Substitutions in a Minibinder Against a CENP-V/GFA Domain

The binder covered a surface of loops and short stretches of strand on a CENP-V/GFA domain-containing protein from Azospirillum. This surface mixed hydrophobic and charged side chains and included the proline-rich end of the target chain. All structures and binding outcomes here were computed, and none should be taken as an experimental finding.

Target sequence: MSDGGVLVGGVLAGGCLCGALGYTVTERPMGVVNCHCGQCRRFHGHFGAYITVPRTAVAVSDAEGTLSWYRSSAKAQRGFCARCGSSLFWNGDGSNLFDVAAGSLDQPTGLATLRHIHVADKADYYTIDDGLERFPQGAPEPP

Starting binder sequence: GSEEDRGLSFEERMERRMREWQRIKRELVEEEGMPIEEAFRVLREVMELSEVDAWMFWEYLRQNDPDIRRYVREKYQ

A model of the two together, with the target as the first chain:
């Protein structure tokens, strides 16, 4: 019987609301980054809370072919379940990294929020009061 | 580099990278005045880190290295 969300060795699992889409994550993410940009607001209904892992660490199970991709910009796509609408993935073209909506992970995750990005685009109906780092735009990439 | 990391746990991989990073910081940043970003590029070269491994270690440093936290904050002032 699985413990949902967190396995020995850092393996996580998750999926969409209806259960048609599942995935495993075999590399433990560092934590969750909250993206407050307008696209994430519309796609997720508030803000996007993402883990980022190597693309090769994510194995998707989709026997019924419900995963659909919306091209949200010239260089990125957003993955969702076409059956239930759950918003699951963000992926930059050609990237070796992959972003997964933390809210689609099975609980408990053992993860915590690290920081907020794109706060210059934050909606007006909430405040951020957690004391974590906030970046007006994206965080710098590694040199 | 990445082939030497095969079979190592996450913690073991980060420990190896942190040891080398501390050496590079001491020798190049503290003693020679090299900028942090250039020193990190040296680390990537010395350890032959892939793009993914470099990204992962940079994230680790943001959480565990005050010099990196300061560097990142200064870039967004």
């Amino acid at each position: 019987m699985s413990d949902g969300g967190v396995l020995v060795g850092g393996v996580l699992a998750g999926g969409c609301l209806c259960g048609a889409l599942g995935y495993t994550v075999t590399e433990r993410p560092m934590g969750v980054v909250n993206c407050h940009c307008g696209q994430c607001r519309r796609f997720h209904g508030h803000f996007g809370a993402y883990i980022t892992v190597p693309r090769t660490a994510v194995a998707v199970s989709d026997a019924e072919g419900t995963l659909s991709w919306y091209r949200s910009s010239a260089k990125a796509q957003r993955g969702f379940c076409a059956r239930c609408g759950s918003s699951l993935f963000w992926n930059g073209d050609g990237s070796n990294l992959f972003d997964v909506a933390a809210g689609s992970l099975d609980q408990p995750t053992g993860l915590a929020t690290l920081r907020h990005i794109h706060v210059a685009d934050k909606a007006d109906y909430y405040t951020i009061d957690d004391g974590l780092e906030r970046f007006p735009q994206g965080a710098p990439e590694p040199p | 580099g990445s082939e030497e990391d095969r079979g190592l746990s996450f913690e073991e991989r980060m420990e190896r990278r942190m040891r080398e990073w501390q050496r590079i910081k001491r020798e190049l940043v503290e003693e020679e005045g090299m900028p942090i970003e250039e020193a990190f590029r040296v680390l990537r070269e010395v350890m032959e880190l892939s793009e993914v491994d470099a990204w992962m270690f940079w994230e680790y440093l943001r959480q565990n290295d005050p010099d990196i936290r300061r560097y990142v904050r200064e870039k967004y002032q």

The 77-residue binder had four helices. Helix 1 met target E27 and M30, helix 2 lay against the terminal P143, helix 3 reached from P54 and L97 to R115, and helix 4 rested on F135 and P140. Each trial altered the running best, initially the starting design, and was compared with it. All substitutions were in the binder.

In trial 1, R13->W/F40->L lowered the predicted affinity. Binder R13 had formed a salt bridge with target E27, and F40 had packed on P143. The variant could not be placed reliably on the target, so its contacts were unknown. Losing either the charge or the ring could have been responsible.

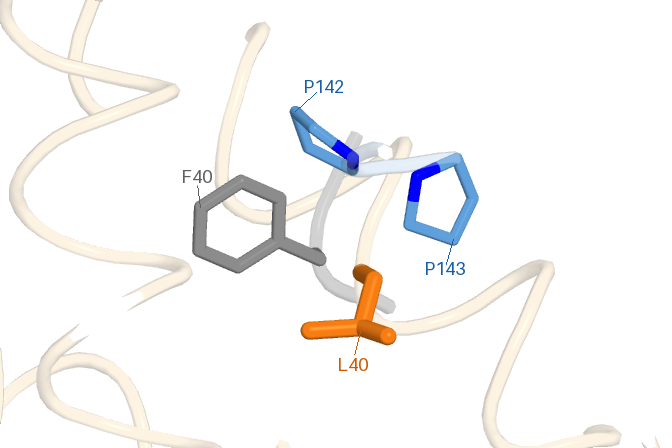
F40->L beside target P142 and P143, with the old side chain gray, the new one orange and target residues blue. Throughout, dashed lines are the polar contacts of just the one model drawn; the description keeps to bonds found in a majority of the models.

The R44->A/Y60->I variant of trial 2 was predicted to bind less strongly. Binder R44 had hydrogen-bonded to the backbone of target P143, which an alanine side chain cannot do, and Y60 had covered M30. Again the complex was too uncertain to show new contacts.

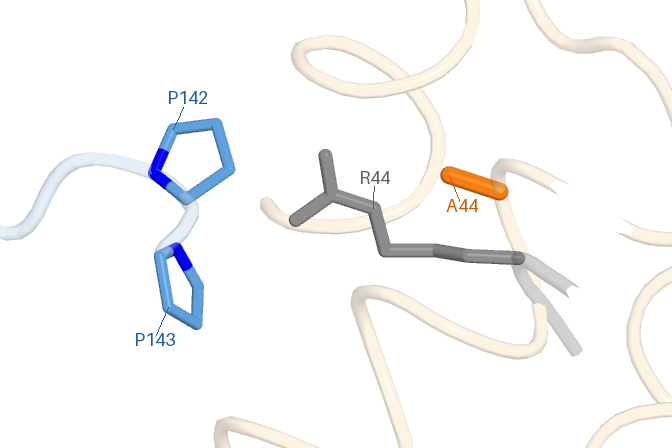
R44->A beside target P142 and P143.

In trial 3, F10->Y/R41->F seemed to hurt modelled binding. Binder F10 had touched target M30, and R41 had lain against P143. One substitution added a hydroxyl and the other exchanged a flexible, charged chain for a ring, but no dependable binding geometry emerged to distinguish their effects.

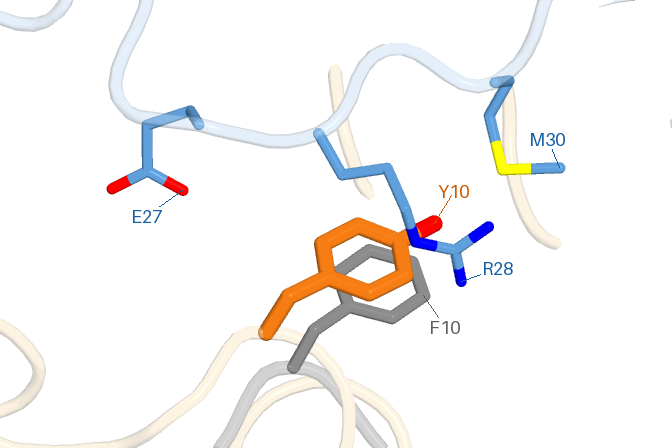
F10->Y near target E27, R28 and M30.

For F40->S, trial 4, predicted affinity was compromised. This single substitution was enough to leave the binder's placement uncertain. Aromatic rings stack well on proline, and the small, polar serine presumably could not replace that contact with target P143.

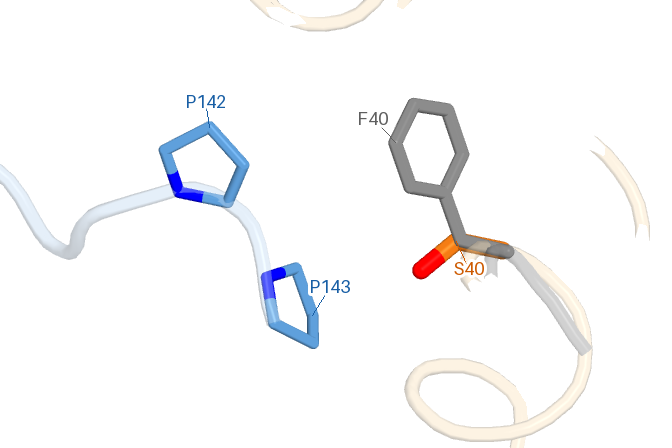
F40->S beside target P142 and P143.

The R73->N variant of trial 5 was expected to bind about as strongly. In helix 4, arginine had no lasting target contact, whereas asparagine hydrogen-bonded to target E133. An exposed hydrogen bond competes with water, which may explain the lack of gain. The starting design remained the running best.

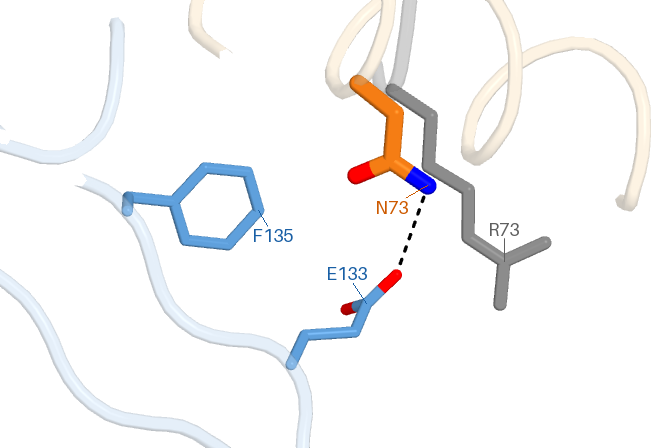
R73->N near target E133 and F135.

In trial 6, Q77->L appeared to help predicted binding. The binder's terminal glutamine had made no persistent contact, but leucine packed against target E133 and F135. Covering the phenylalanine with a nonpolar group apparently outweighed the loss of a salt bridge between binder R62 and E133. This variant became the running best.

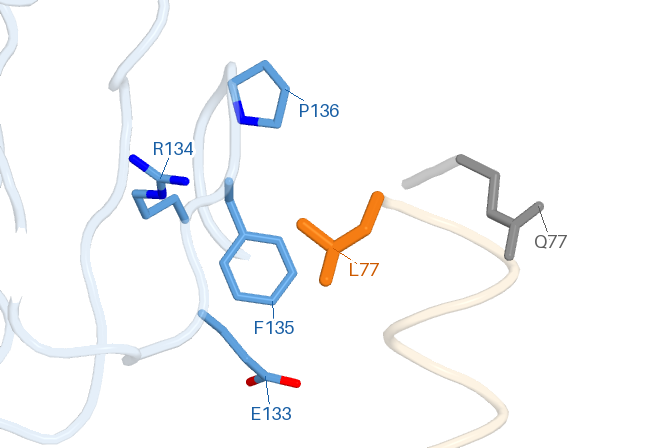
Q77->L beside target E133, R134, F135 and P136.

With F40->Y/R62->M in trial 7, computed affinity improved. Tyrosine preserved the ring contact with target P143. In helix 3, R62 had pressed a positive charge close to target R115; methionine kept the packing without the charge and also reached P140, a plausible source of the gain. New contacts also joined binder F10 to R28, W58 to E141 and Q63 to M30. Both substitutions were carried forward.

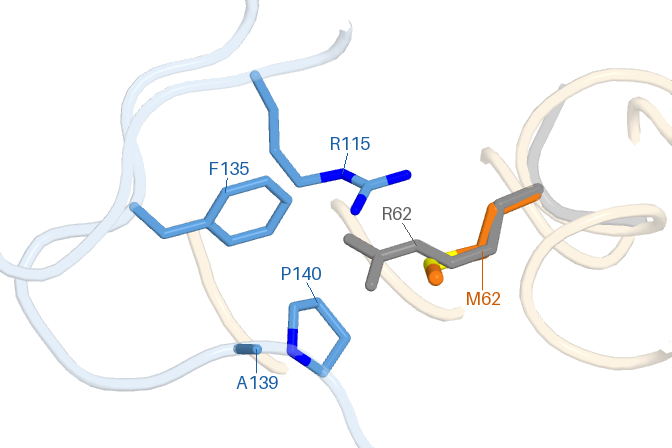
R62->M among target R115, F135, A139 and P140.

The R41->A/A54->F variant of trial 8 was predicted to bind more weakly. Alanine at binder position 41 lost hold of target P143, while F54 packed on P142, which A54 had only grazed. Binder W58 gained a hydrogen bond to the P140 backbone, but R44 lost its bond to P143, and the new F10 and Q63 contacts disappeared. The added ring may have displaced the target's tail, although the shortened residue 41 could also have been the cause.

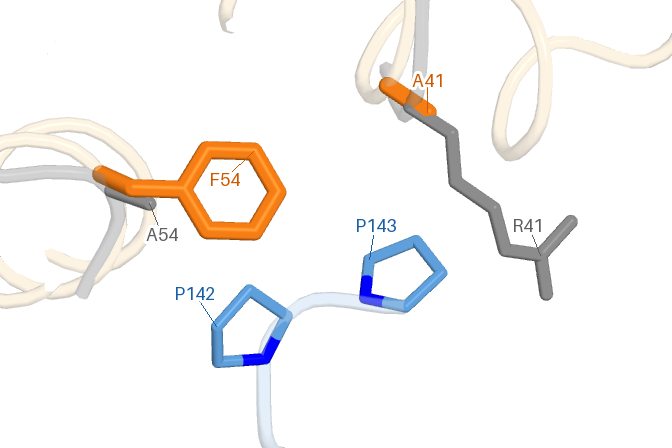
A54->F and R41->A beside target P142 and P143.

In trial 9, E11->K/Q63->I looked neutral for predicted binding. Reversing the charge at binder position 11 removed a salt bridge with target R28, while I63 touched M30 and L114 just as glutamine had. Either both mattered little or their effects cancelled, and neither was kept.

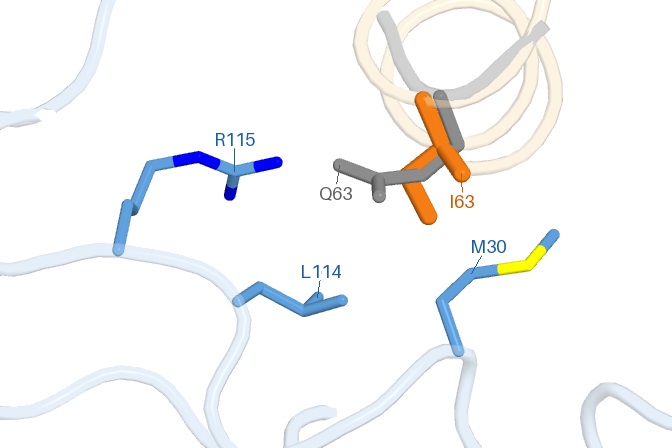
Q63->I near target M30, L114 and R115.

For F10->Q/W55->Y in trial 10, predicted affinity rose. Binder F10 had packed on target R28; glutamine touched both E27 and R28 and hydrogen-bonded to the R28 backbone, a plausible fit for this charged loop. The smaller Y55 retained T52 and L97 but gave up P142, and neighboring M56 gained contact with P54. The pair entered the running best with their separate contributions unresolved.

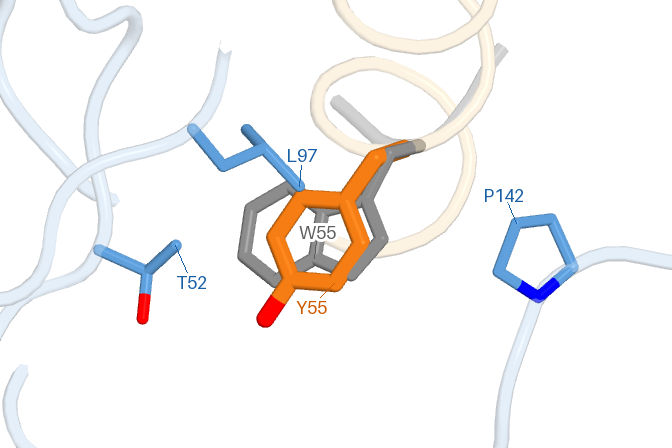
W55->Y near target T52, L97 and P142.

The A54->I/L77->Q variant of trial 11 was expected to bind less tightly. Binder I54 packed on target P142, while the restored Q77 touched F135 but no longer E133. Undoing the leucine substitution of trial 6 could account for the decline, so the effect of isoleucine remained unclear.

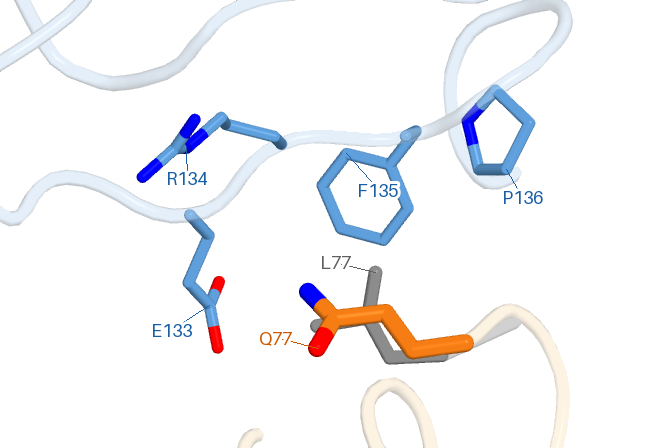
L77->Q beside target E133, R134, F135 and P136.

In trial 12, M56->W appeared to impair modelled binding. Methionine had packed on target V53 and P54. Tryptophan kept both and spread over E27 through M30, and binder E51 gained hydrogen bonds to S95 and N96. However, Q10 lost its E27 contact and its bond to the R28 backbone, and R13 lost its salt bridge with E27. The large ring probably crowded helix 1 away from that loop, at a cost the added contacts did not repay.

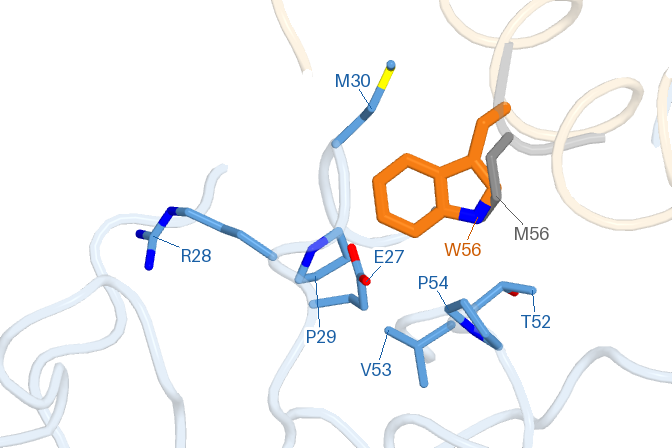
M56->W among target E27 through M30 and T52 through P54.

With Y40->Q/E59->R in trial 13, predicted affinity fell sharply. Binder Y40 had by then covered target P142 and P143, and glutamine reached only P143. E59 had formed a salt bridge with R115, where arginine now set like charges together. Binder Y55 exchanged T52 for P142, V52 lost L97, and R41 lost P143. Charge repulsion and the missing ring were both likely contributors.

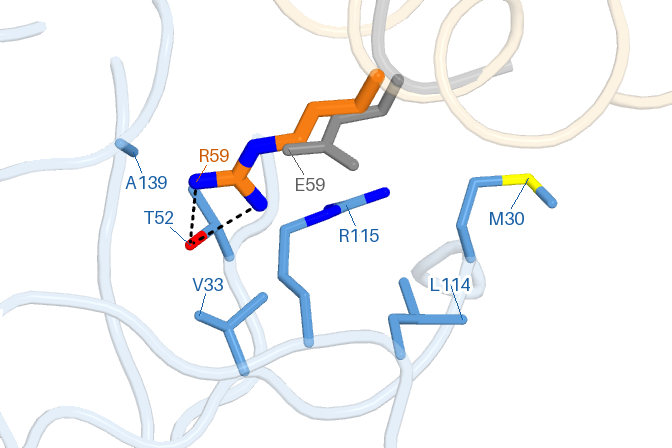
E59->R among target M30, V33, T52, L114, R115 and A139.

The R41->E/M62->K variant of trial 14 was predicted to bind less well. Binder E41 still lay on target P143. Lysine replaced methionine's packing on R115 and P140 with a hydrogen bond to the P140 backbone and brought positive charge back beside R115. Repulsion there would agree with trial 7, though E41 may have shared the cost.

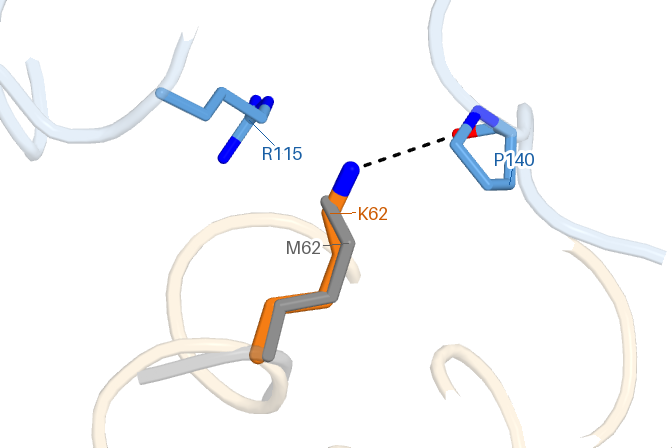
M62->K beside target R115 and P140.

In trial 15, Y40->F seemed to leave computed binding about the same. Both rings packed on target P142 and P143, so the hydroxyl appeared dispensable. This also suggested that M62 had supplied most of the gain in trial 7. The running best retained Y40.

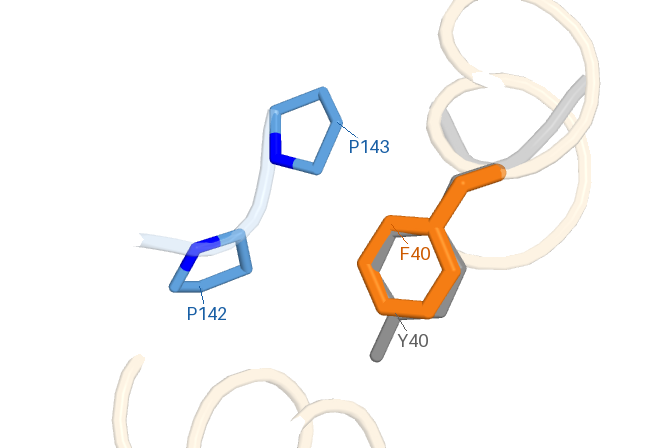
Y40->F beside target P142 and P143.

For E37->N/W58->Y in trial 16, predicted affinity was essentially unaltered. Binder N37 still touched target P143, and Y58 covered E141, P142 and P143 as tryptophan had. Y76 gained a hydrogen bond to the E141 backbone without evident benefit. The smaller ring seemed adequate, but the pair was not adopted.

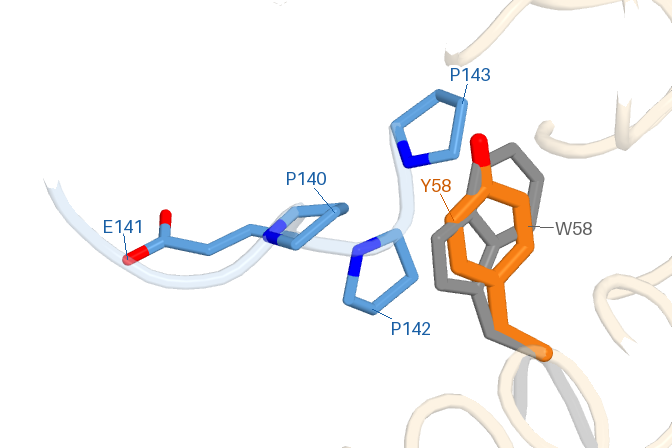
W58->Y beside target P140, E141, P142 and P143.

The best design overall came from trial 10 and carried F10->Q/F40->Y/W55->Y/R62->M/Q77->L. It was predicted to bind far better than the starting design, with a confidently modelled interface.

Final binder sequence: GSEEDRGLSQEERMERRMREWQRIKRELVEEEGMPIEEAYRVLREVMELSEVDAYMFWEYLMQNDPDIRRYVREKYL

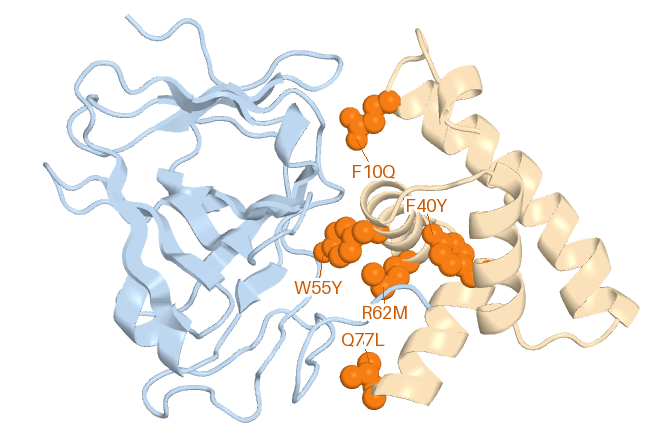
The whole final complex, with the target pale blue, the binder pale orange and side chains that differ from the start as orange spheres.

The predictions favored aromatic rings against the target's terminal prolines, with phenylalanine or tyrosine at binder position 40 and tryptophan or tyrosine at 58. Around target R115 they favored an acid at 59 and an uncharged methionine at 62. Target F135 was well served by leucine at 77, alongside V72 and Y76. Binder V52, Y55 and M56 covered the patch around target P54 and L97, while Q10 and R13 supplied polar partners for E27 and R28. Binder R41 and R44, which held target P143, and Y60, on M30, seemed worth preserving, although they were changed only in paired substitutions.

The predictions argued against a small polar residue at binder position 40 and tryptophan at 56 and, less directly, against positive charge at 59 or 62 and extra bulk at 54. Added contacts alone did not ensure stronger predicted binding, particularly when they displaced existing ones.